# Varying a minibinder against a PepSY domain

The target was a PepSY domain-containing protein from Cyanobacteriota.

Target sequence: MKIDVRNAVVAAKEYFEGIQDMIGNSIDNILLEEIELSENKRFWYVTLGFNRPVTKTERTLLSDVISLGTKYEREYKIFTIDAETGEVKSMKIREV

Starting minibinder: NKARRLRINFRRFFPELYRYYLYLRRQGYSDEEIKAAVAAAAKALIEEALEEEDDEELEEEFTELMYDEFELFALQQ

All structures and binding effects described here were computed, not measured.

## 1. I8Y/F62Y/E69N

This variant was predicted to bind far worse than the starting design, with no reliable placement on the target. Binder I8 had formed a backbone hydrogen bond with target I35. On the binder's third helix, F62 had rested against target V5, I35 and W44, while E69 made a salt bridge with target K13. Asparagine removed that charge, and the tyrosines may have crowded the interface, but the effects could not be separated.

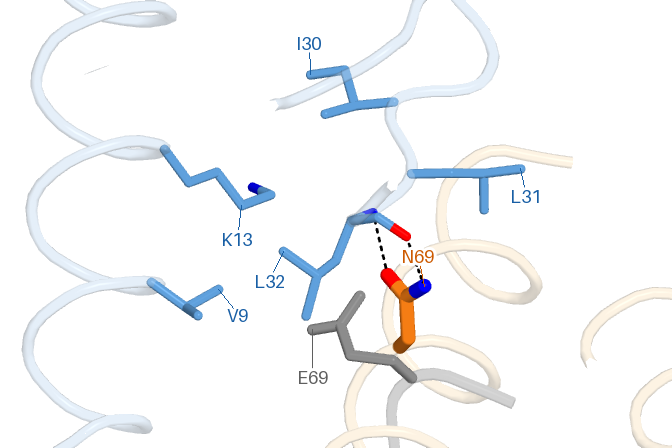
E69N near target V9, K13, I30, L31 and L32, with the old side chain gray, the new one orange and target residues blue. Each close-up shows one of several predicted models, with close polar atoms joined by dashes; the text follows the consensus of the predictions, so the two can differ.

## 2. R5P/E53Y/F73Y

These changes were predicted to stabilize the complex, and the variant became the parent. In the loop before the binder's strand, P5 gave up arginine's salt bridge to target E36 but still leaned against that residue. Proline may have helped by stiffening the approach to the strand, though it was never tested alone. Binder Y73 kept the contact with target L31, and position 53 stayed off the interface.

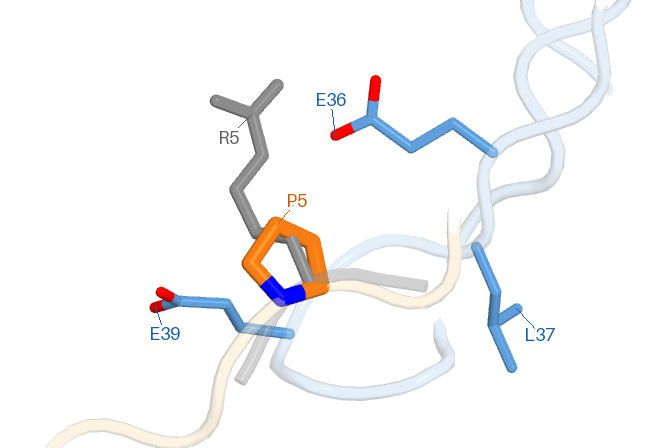
R5P beside target E36, L37 and E39.

## 3. I8H/E61L

The pair was expected to reduce affinity sharply, and the binding mode became uncertain. Leucine removed a potentially repulsive charge near target D4, while histidine put a polar ring in the binder strand paired with target I35. I8H was the likelier culprit, since isoleucine favors strand geometry.

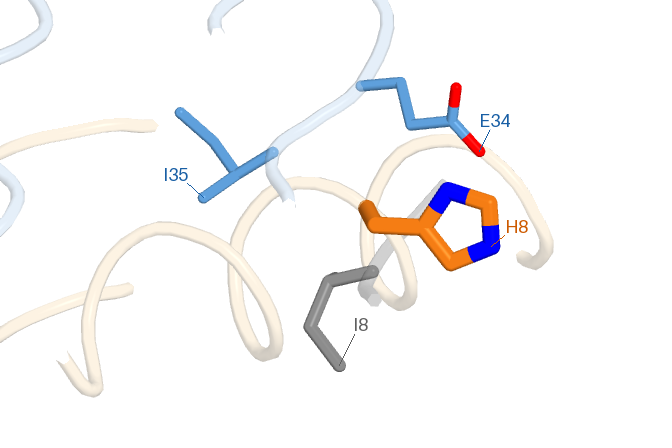
I8H, overlaid on the parent's pose, near target E34 and I35.

## 4. I8T/N9E/F62L/E69A

This variant greatly underperformed in silico and had no dependable pose. Threonine kept the branching at binder position 8 but added polarity, and N9E introduced an acid near target E33 and E34. F62L shrank a hydrophobic contact, and E69A removed the group that bonded to target K13 and the L32 backbone. Any of these could have contributed.

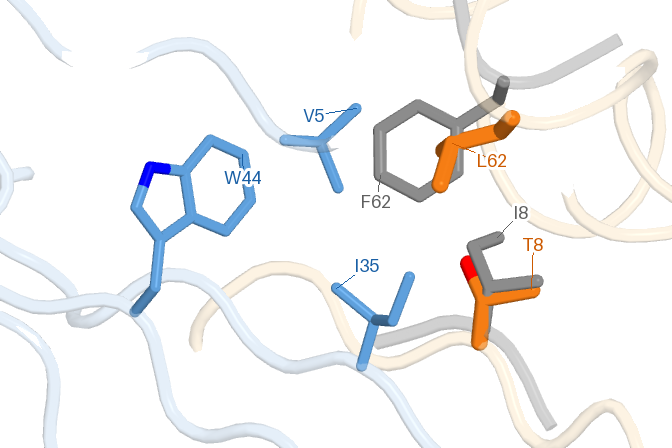
F62L and I8T with target V5, I35 and W44.

## 5. E61Q/E64D

The variant was predicted to bind more tightly and replaced the parent. Binder E61 had sat close to target D4, and neutral Q61 only grazed D4 and V5, so relief of charge repulsion was a plausible explanation. Binder D64 retained the backbone hydrogen bond to target R6. Elsewhere, binder F10 gained contact with target E33, while binder R11 lost its salt bridge to E33 and binder E69 its hydrogen bond to the target L32 backbone.

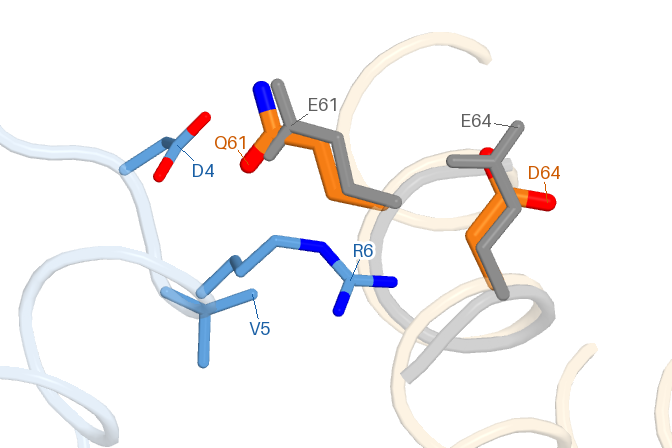
E61Q and E64D near target D4, V5 and R6.

## 6. A3N/F14Y/L50M/F62M

Together these were expected to enhance affinity, and they were carried forward. On the binder's first helix, F14 had only brushed target L32. Y14 lay against target L31 and hydrogen-bonded to the L32 backbone, suggesting a use for the added hydroxyl. Flexible M62 kept contact with target V5 and I35 but not W44. Binder L58 gained target V5, and E69 regained its L32 bond, although binder D64 lost its bond to target R6 and L65 its contact with target V9. Binder N3 remained marginal and M50 made no steady contact.

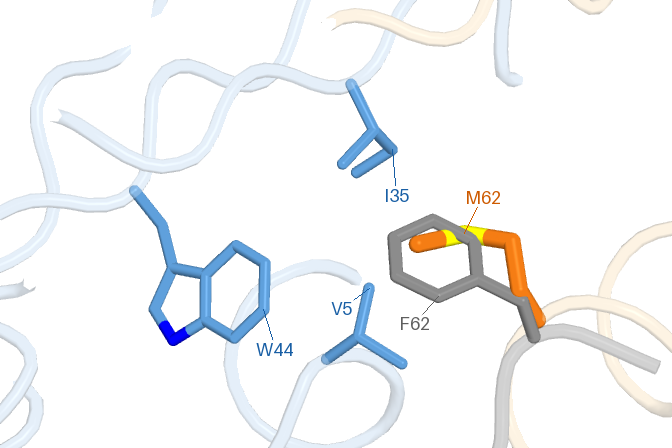
F62M against target V5, I35 and W44.

## 7. Y29F/L72I

Predicted binding was essentially unchanged, so the parent stayed. Binder L72 had skimmed target K13 and L31, and isoleucine settled against L31 without evident benefit. Binder position 29 lay in a loop outside the interface.

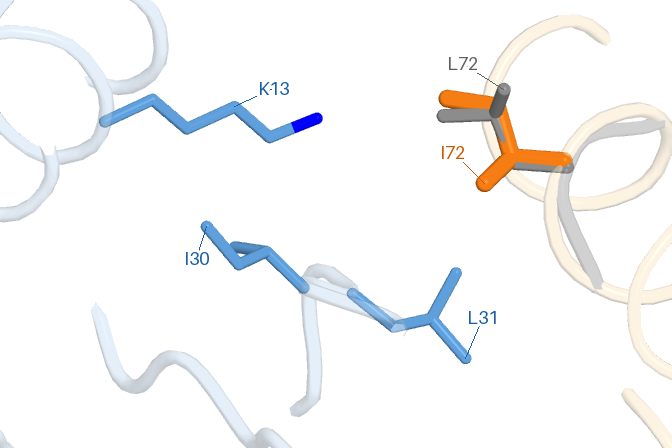
L72I near target K13, I30 and L31.

## 8. L6G/R11M/L58R/L65V

These changes were predicted to destabilize the complex severely, leaving no trustworthy pose. Glycine probably loosened the binder strand where it paired with target L37, and methionine could not reproduce binder R11's hydrogen bond to target Y76. L58R brought charge to the hydrophobic patch at target V5 and W44, while L65V shortened a side chain that had reached target V5 and L32.

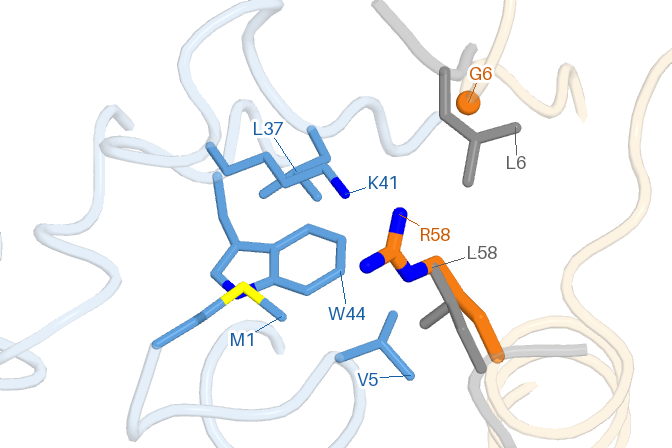
L58R and L6G with target M1, V5, L37, K41 and W44.

## 9. R19P/E51K/L72I

This variant matched the parent in silico and was not retained. Binder I72 again met target L31, and binder Q76 gained a hydrogen bond to the target I30 backbone, to no net effect. Positions 19 and 51 of the binder made no steady target contact.

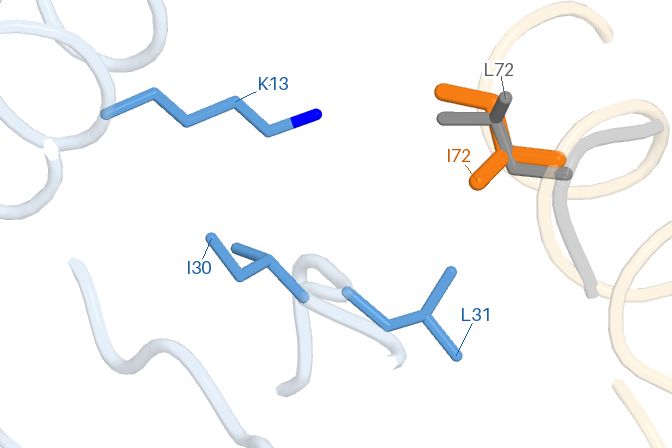
L72I alongside target K13, I30 and L31.

## 10. E16K/R19P/E71I

Affinity was expected to stay about the same, and the parent was kept. None of these helical binder positions engaged the target, which probably explained why even a charge reversal and a proline were tolerated.

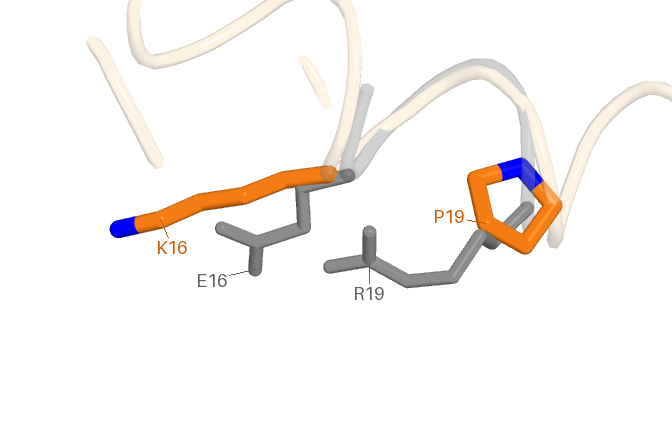
E16K and R19P, with no target residue close enough to draw.

## 11. L6F/I8P/F10K/D68L

The variant was predicted to bind far more weakly, and its pose was unresolved. Proline lacks an amide hydrogen and suits strand pairing poorly, making I8P a likely liability opposite target I35. F10K replaced the ring lying on target L32 and E33, D68L removed a salt bridge to target R6, and L6F added bulk to the binder strand.

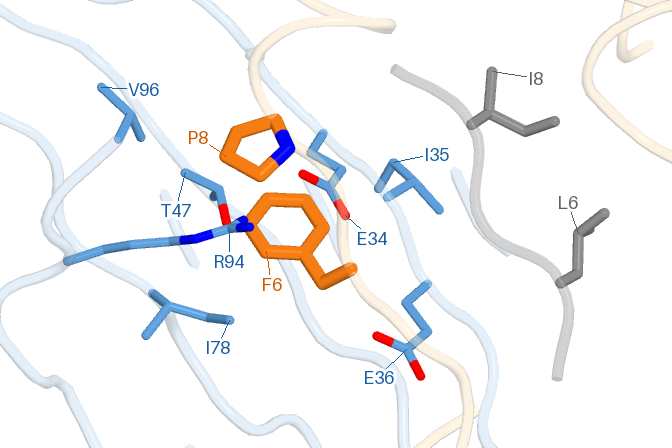
L6F and I8P, overlaid on the parent's pose, with target E34, I35, E36, T47, I78, R94 and V96.

## 12. R4K/P5E/F10I/R11L

A large loss of affinity was predicted, with no credible docking. Binder F10 and R11 had both made backbone hydrogen bonds to target E33, and their replacements dropped an aromatic ring and the side chain that reached target Y76. P5E placed an acid beside target E36 and E39, probably inviting repulsion. R4K was a conservative change at the fringe.

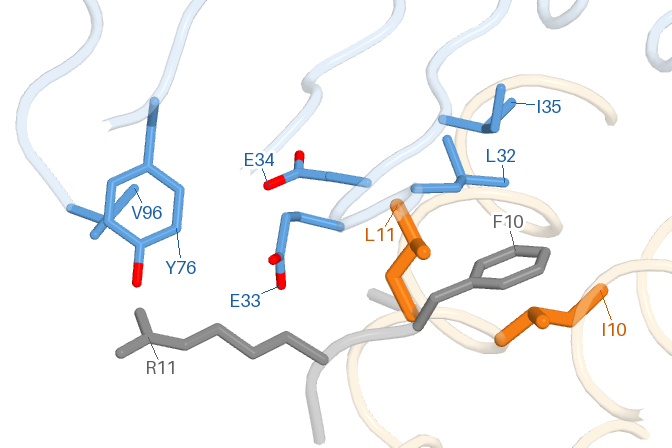
F10I and R11L, overlaid on the parent's pose, with target L32, E33, E34, I35, Y76 and V96.

## 13. Q27K/E56D/D64E/D68E

The computed effect was neutral, so the changes were set aside. The longer binder E64 formed a salt bridge to target R6, and E68 preserved the existing one. Binder Q61 gained contacts with target D4 and V5, while binder L65 traded target L32 for R6. The added polar bonds may have been offset by that lost hydrophobic contact. Binder positions 27 and 56 stayed clear of the target.

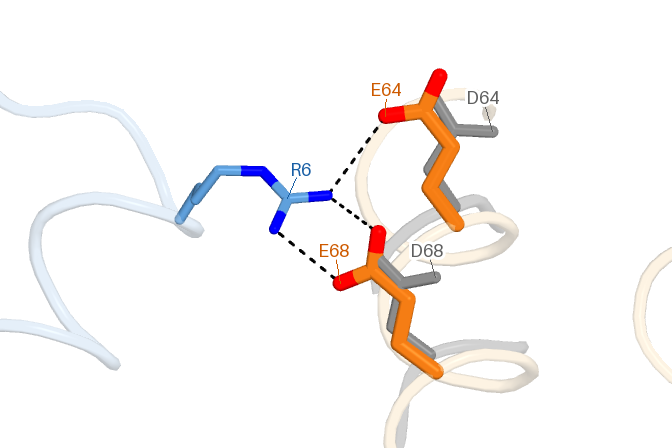
D68E and D64E around target R6.

## 14. L6F/R7Q/Q61F/D68E

This variant was predicted to bind much worse, although it remained docked. Binder R7 had made salt bridges with target E34 and E36, whereas glutamine still touched both but offered only a hydrogen bond to E34. Losing that charge may have been costly, as may setting binder F61 against the acidic target D4. Binder F6 kept its backbone bond and added contacts with target L37 and W44, and E68 still paired with target R6.

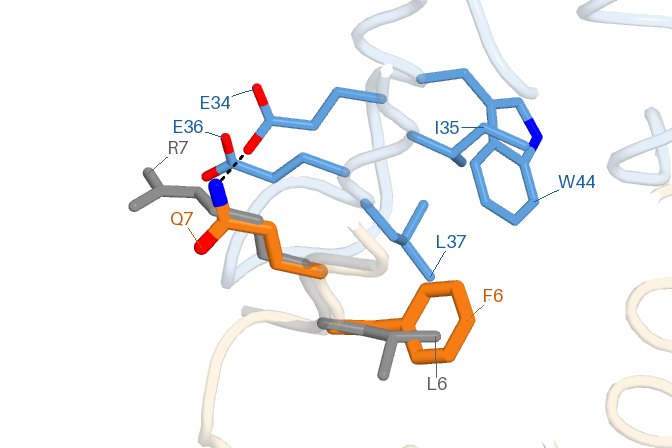
R7Q and L6F with target E34, I35, E36, L37 and W44.

## 15. R4Y/R7K/M62R/Q76K

The combination underperformed the parent in silico. Binder K7 lay along target E34 and E36 without either salt bridge, hinting that arginine's forked head mattered beyond its charge. Binder R62 kept target I35, but both it and L58 lost target V5. A new salt bridge from binder K76 to target D28 evidently did not compensate, and binder Y4 remained peripheral.

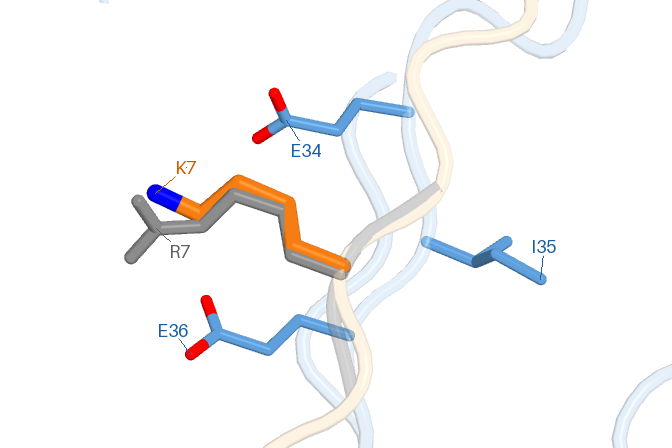
R7K beside target E34, I35 and E36.

## 16. R4A/E32D/L72I

The variant was predicted to bind about as well as the parent, which was kept. Alanine gave up binder R4's glancing contact with target E39, suggesting that it was dispensable. Binder I72 met target L31 and binder L6 gained contact with target L37, while binder position 32 stayed off the interface.

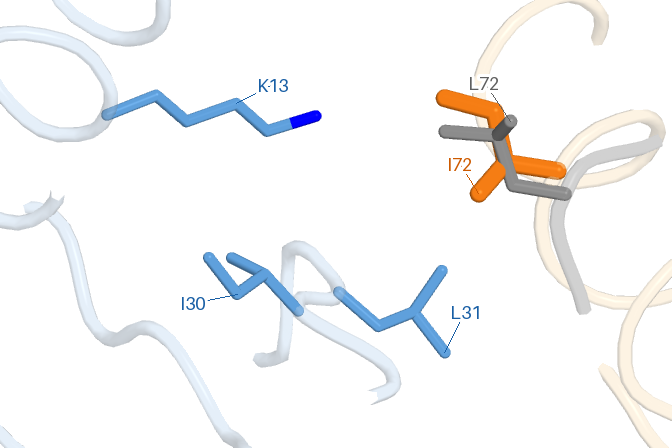
L72I next to target K13, I30 and L31.

## 17. E51K/F70L

No real shift in affinity was predicted, and neither change was adopted. Neither binder position touched the target steadily, before or after.

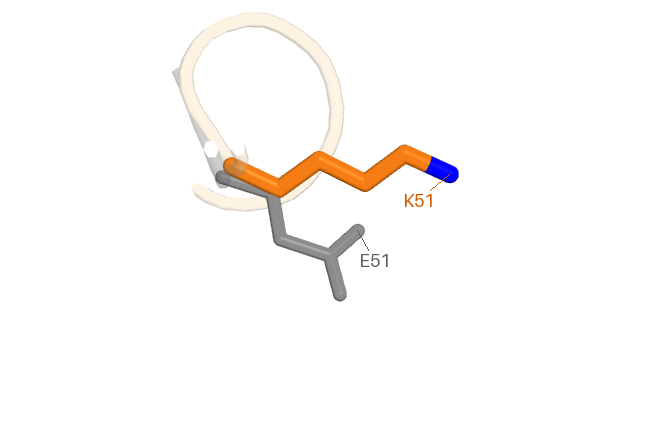
E51K, with no target residue within drawing range.

## 18. N3Q/Y73F

This pair performed on a par with the parent in silico and did not displace it. Binder Q3 grazed target E39 as asparagine had, and binder F73 kept the contact with target L31. The Y73 hydroxyl therefore seemed to add little.

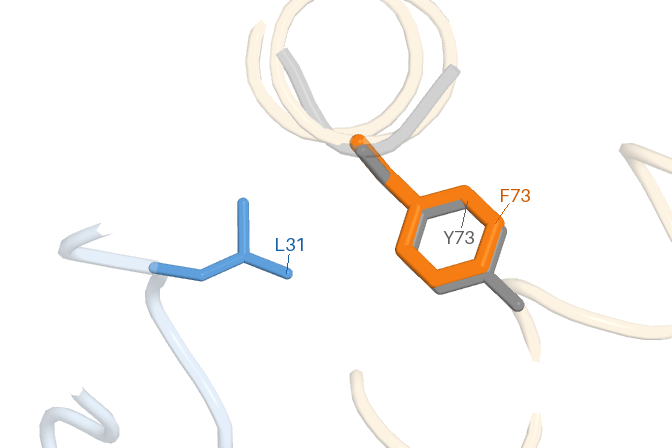
Y73F against target L31.

## The final design

Variant 6 was the best overall, combining R5P/E53Y/F73Y, E61Q/E64D and A3N/F14Y/L50M/F62M. It was predicted to bind far better than the starting design, with a confidently modelled interface.

Final sequence: NKNRPLRINFRRFYPELYRYYLYLRRQGYSDEEIKAAVAAAAKALIEEAMEEYDDEELEEQMTDLMYDEFELYALQQ

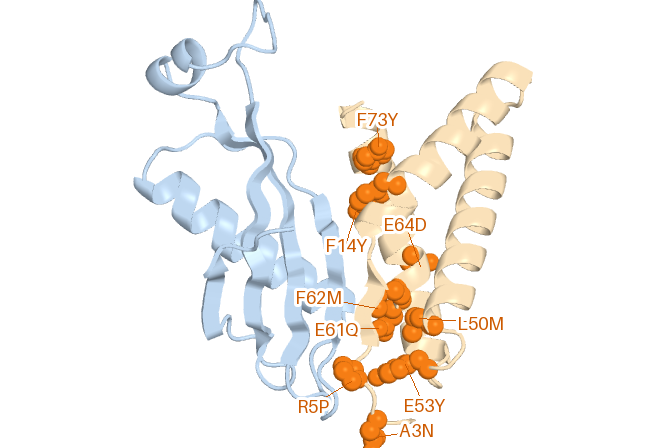
The final complex, with the target pale blue, the binder pale orange and side chains that differ from the start as orange spheres.

## What the target wanted

The predictions favored a binder whose L6, I8, F10 and R11 formed backbone hydrogen bonds along target L37, I35 and E33. Along this stretch they favored proline at binder position 5, arginine at 7 for target E34 and E36, isoleucine at 8, phenylalanine at 10, and arginine at 11 for target Y76. Every variant altering binder position 6, 7, 8, 10 or 11 was predicted to bind worse, though always with other changes present.

On the helices, the best design used hydrophobic L58, M62 and L65 to cover target V5, L32, I35 and W44. It set acidic D68 and E69 against target R6 and K13, with glutamate apparently also acceptable at 68. Binder Y14 supplied a hydroxyl for the target L32 backbone, either phenylalanine or tyrosine at 73 suited target L31, and neutral Q61 suited target D4.

The predictions argued against glycine or proline within the binder strand, charge in the hydrophobic patch, and acids facing the target's own acids. Extra contacts at the rim brought no predicted gain by themselves.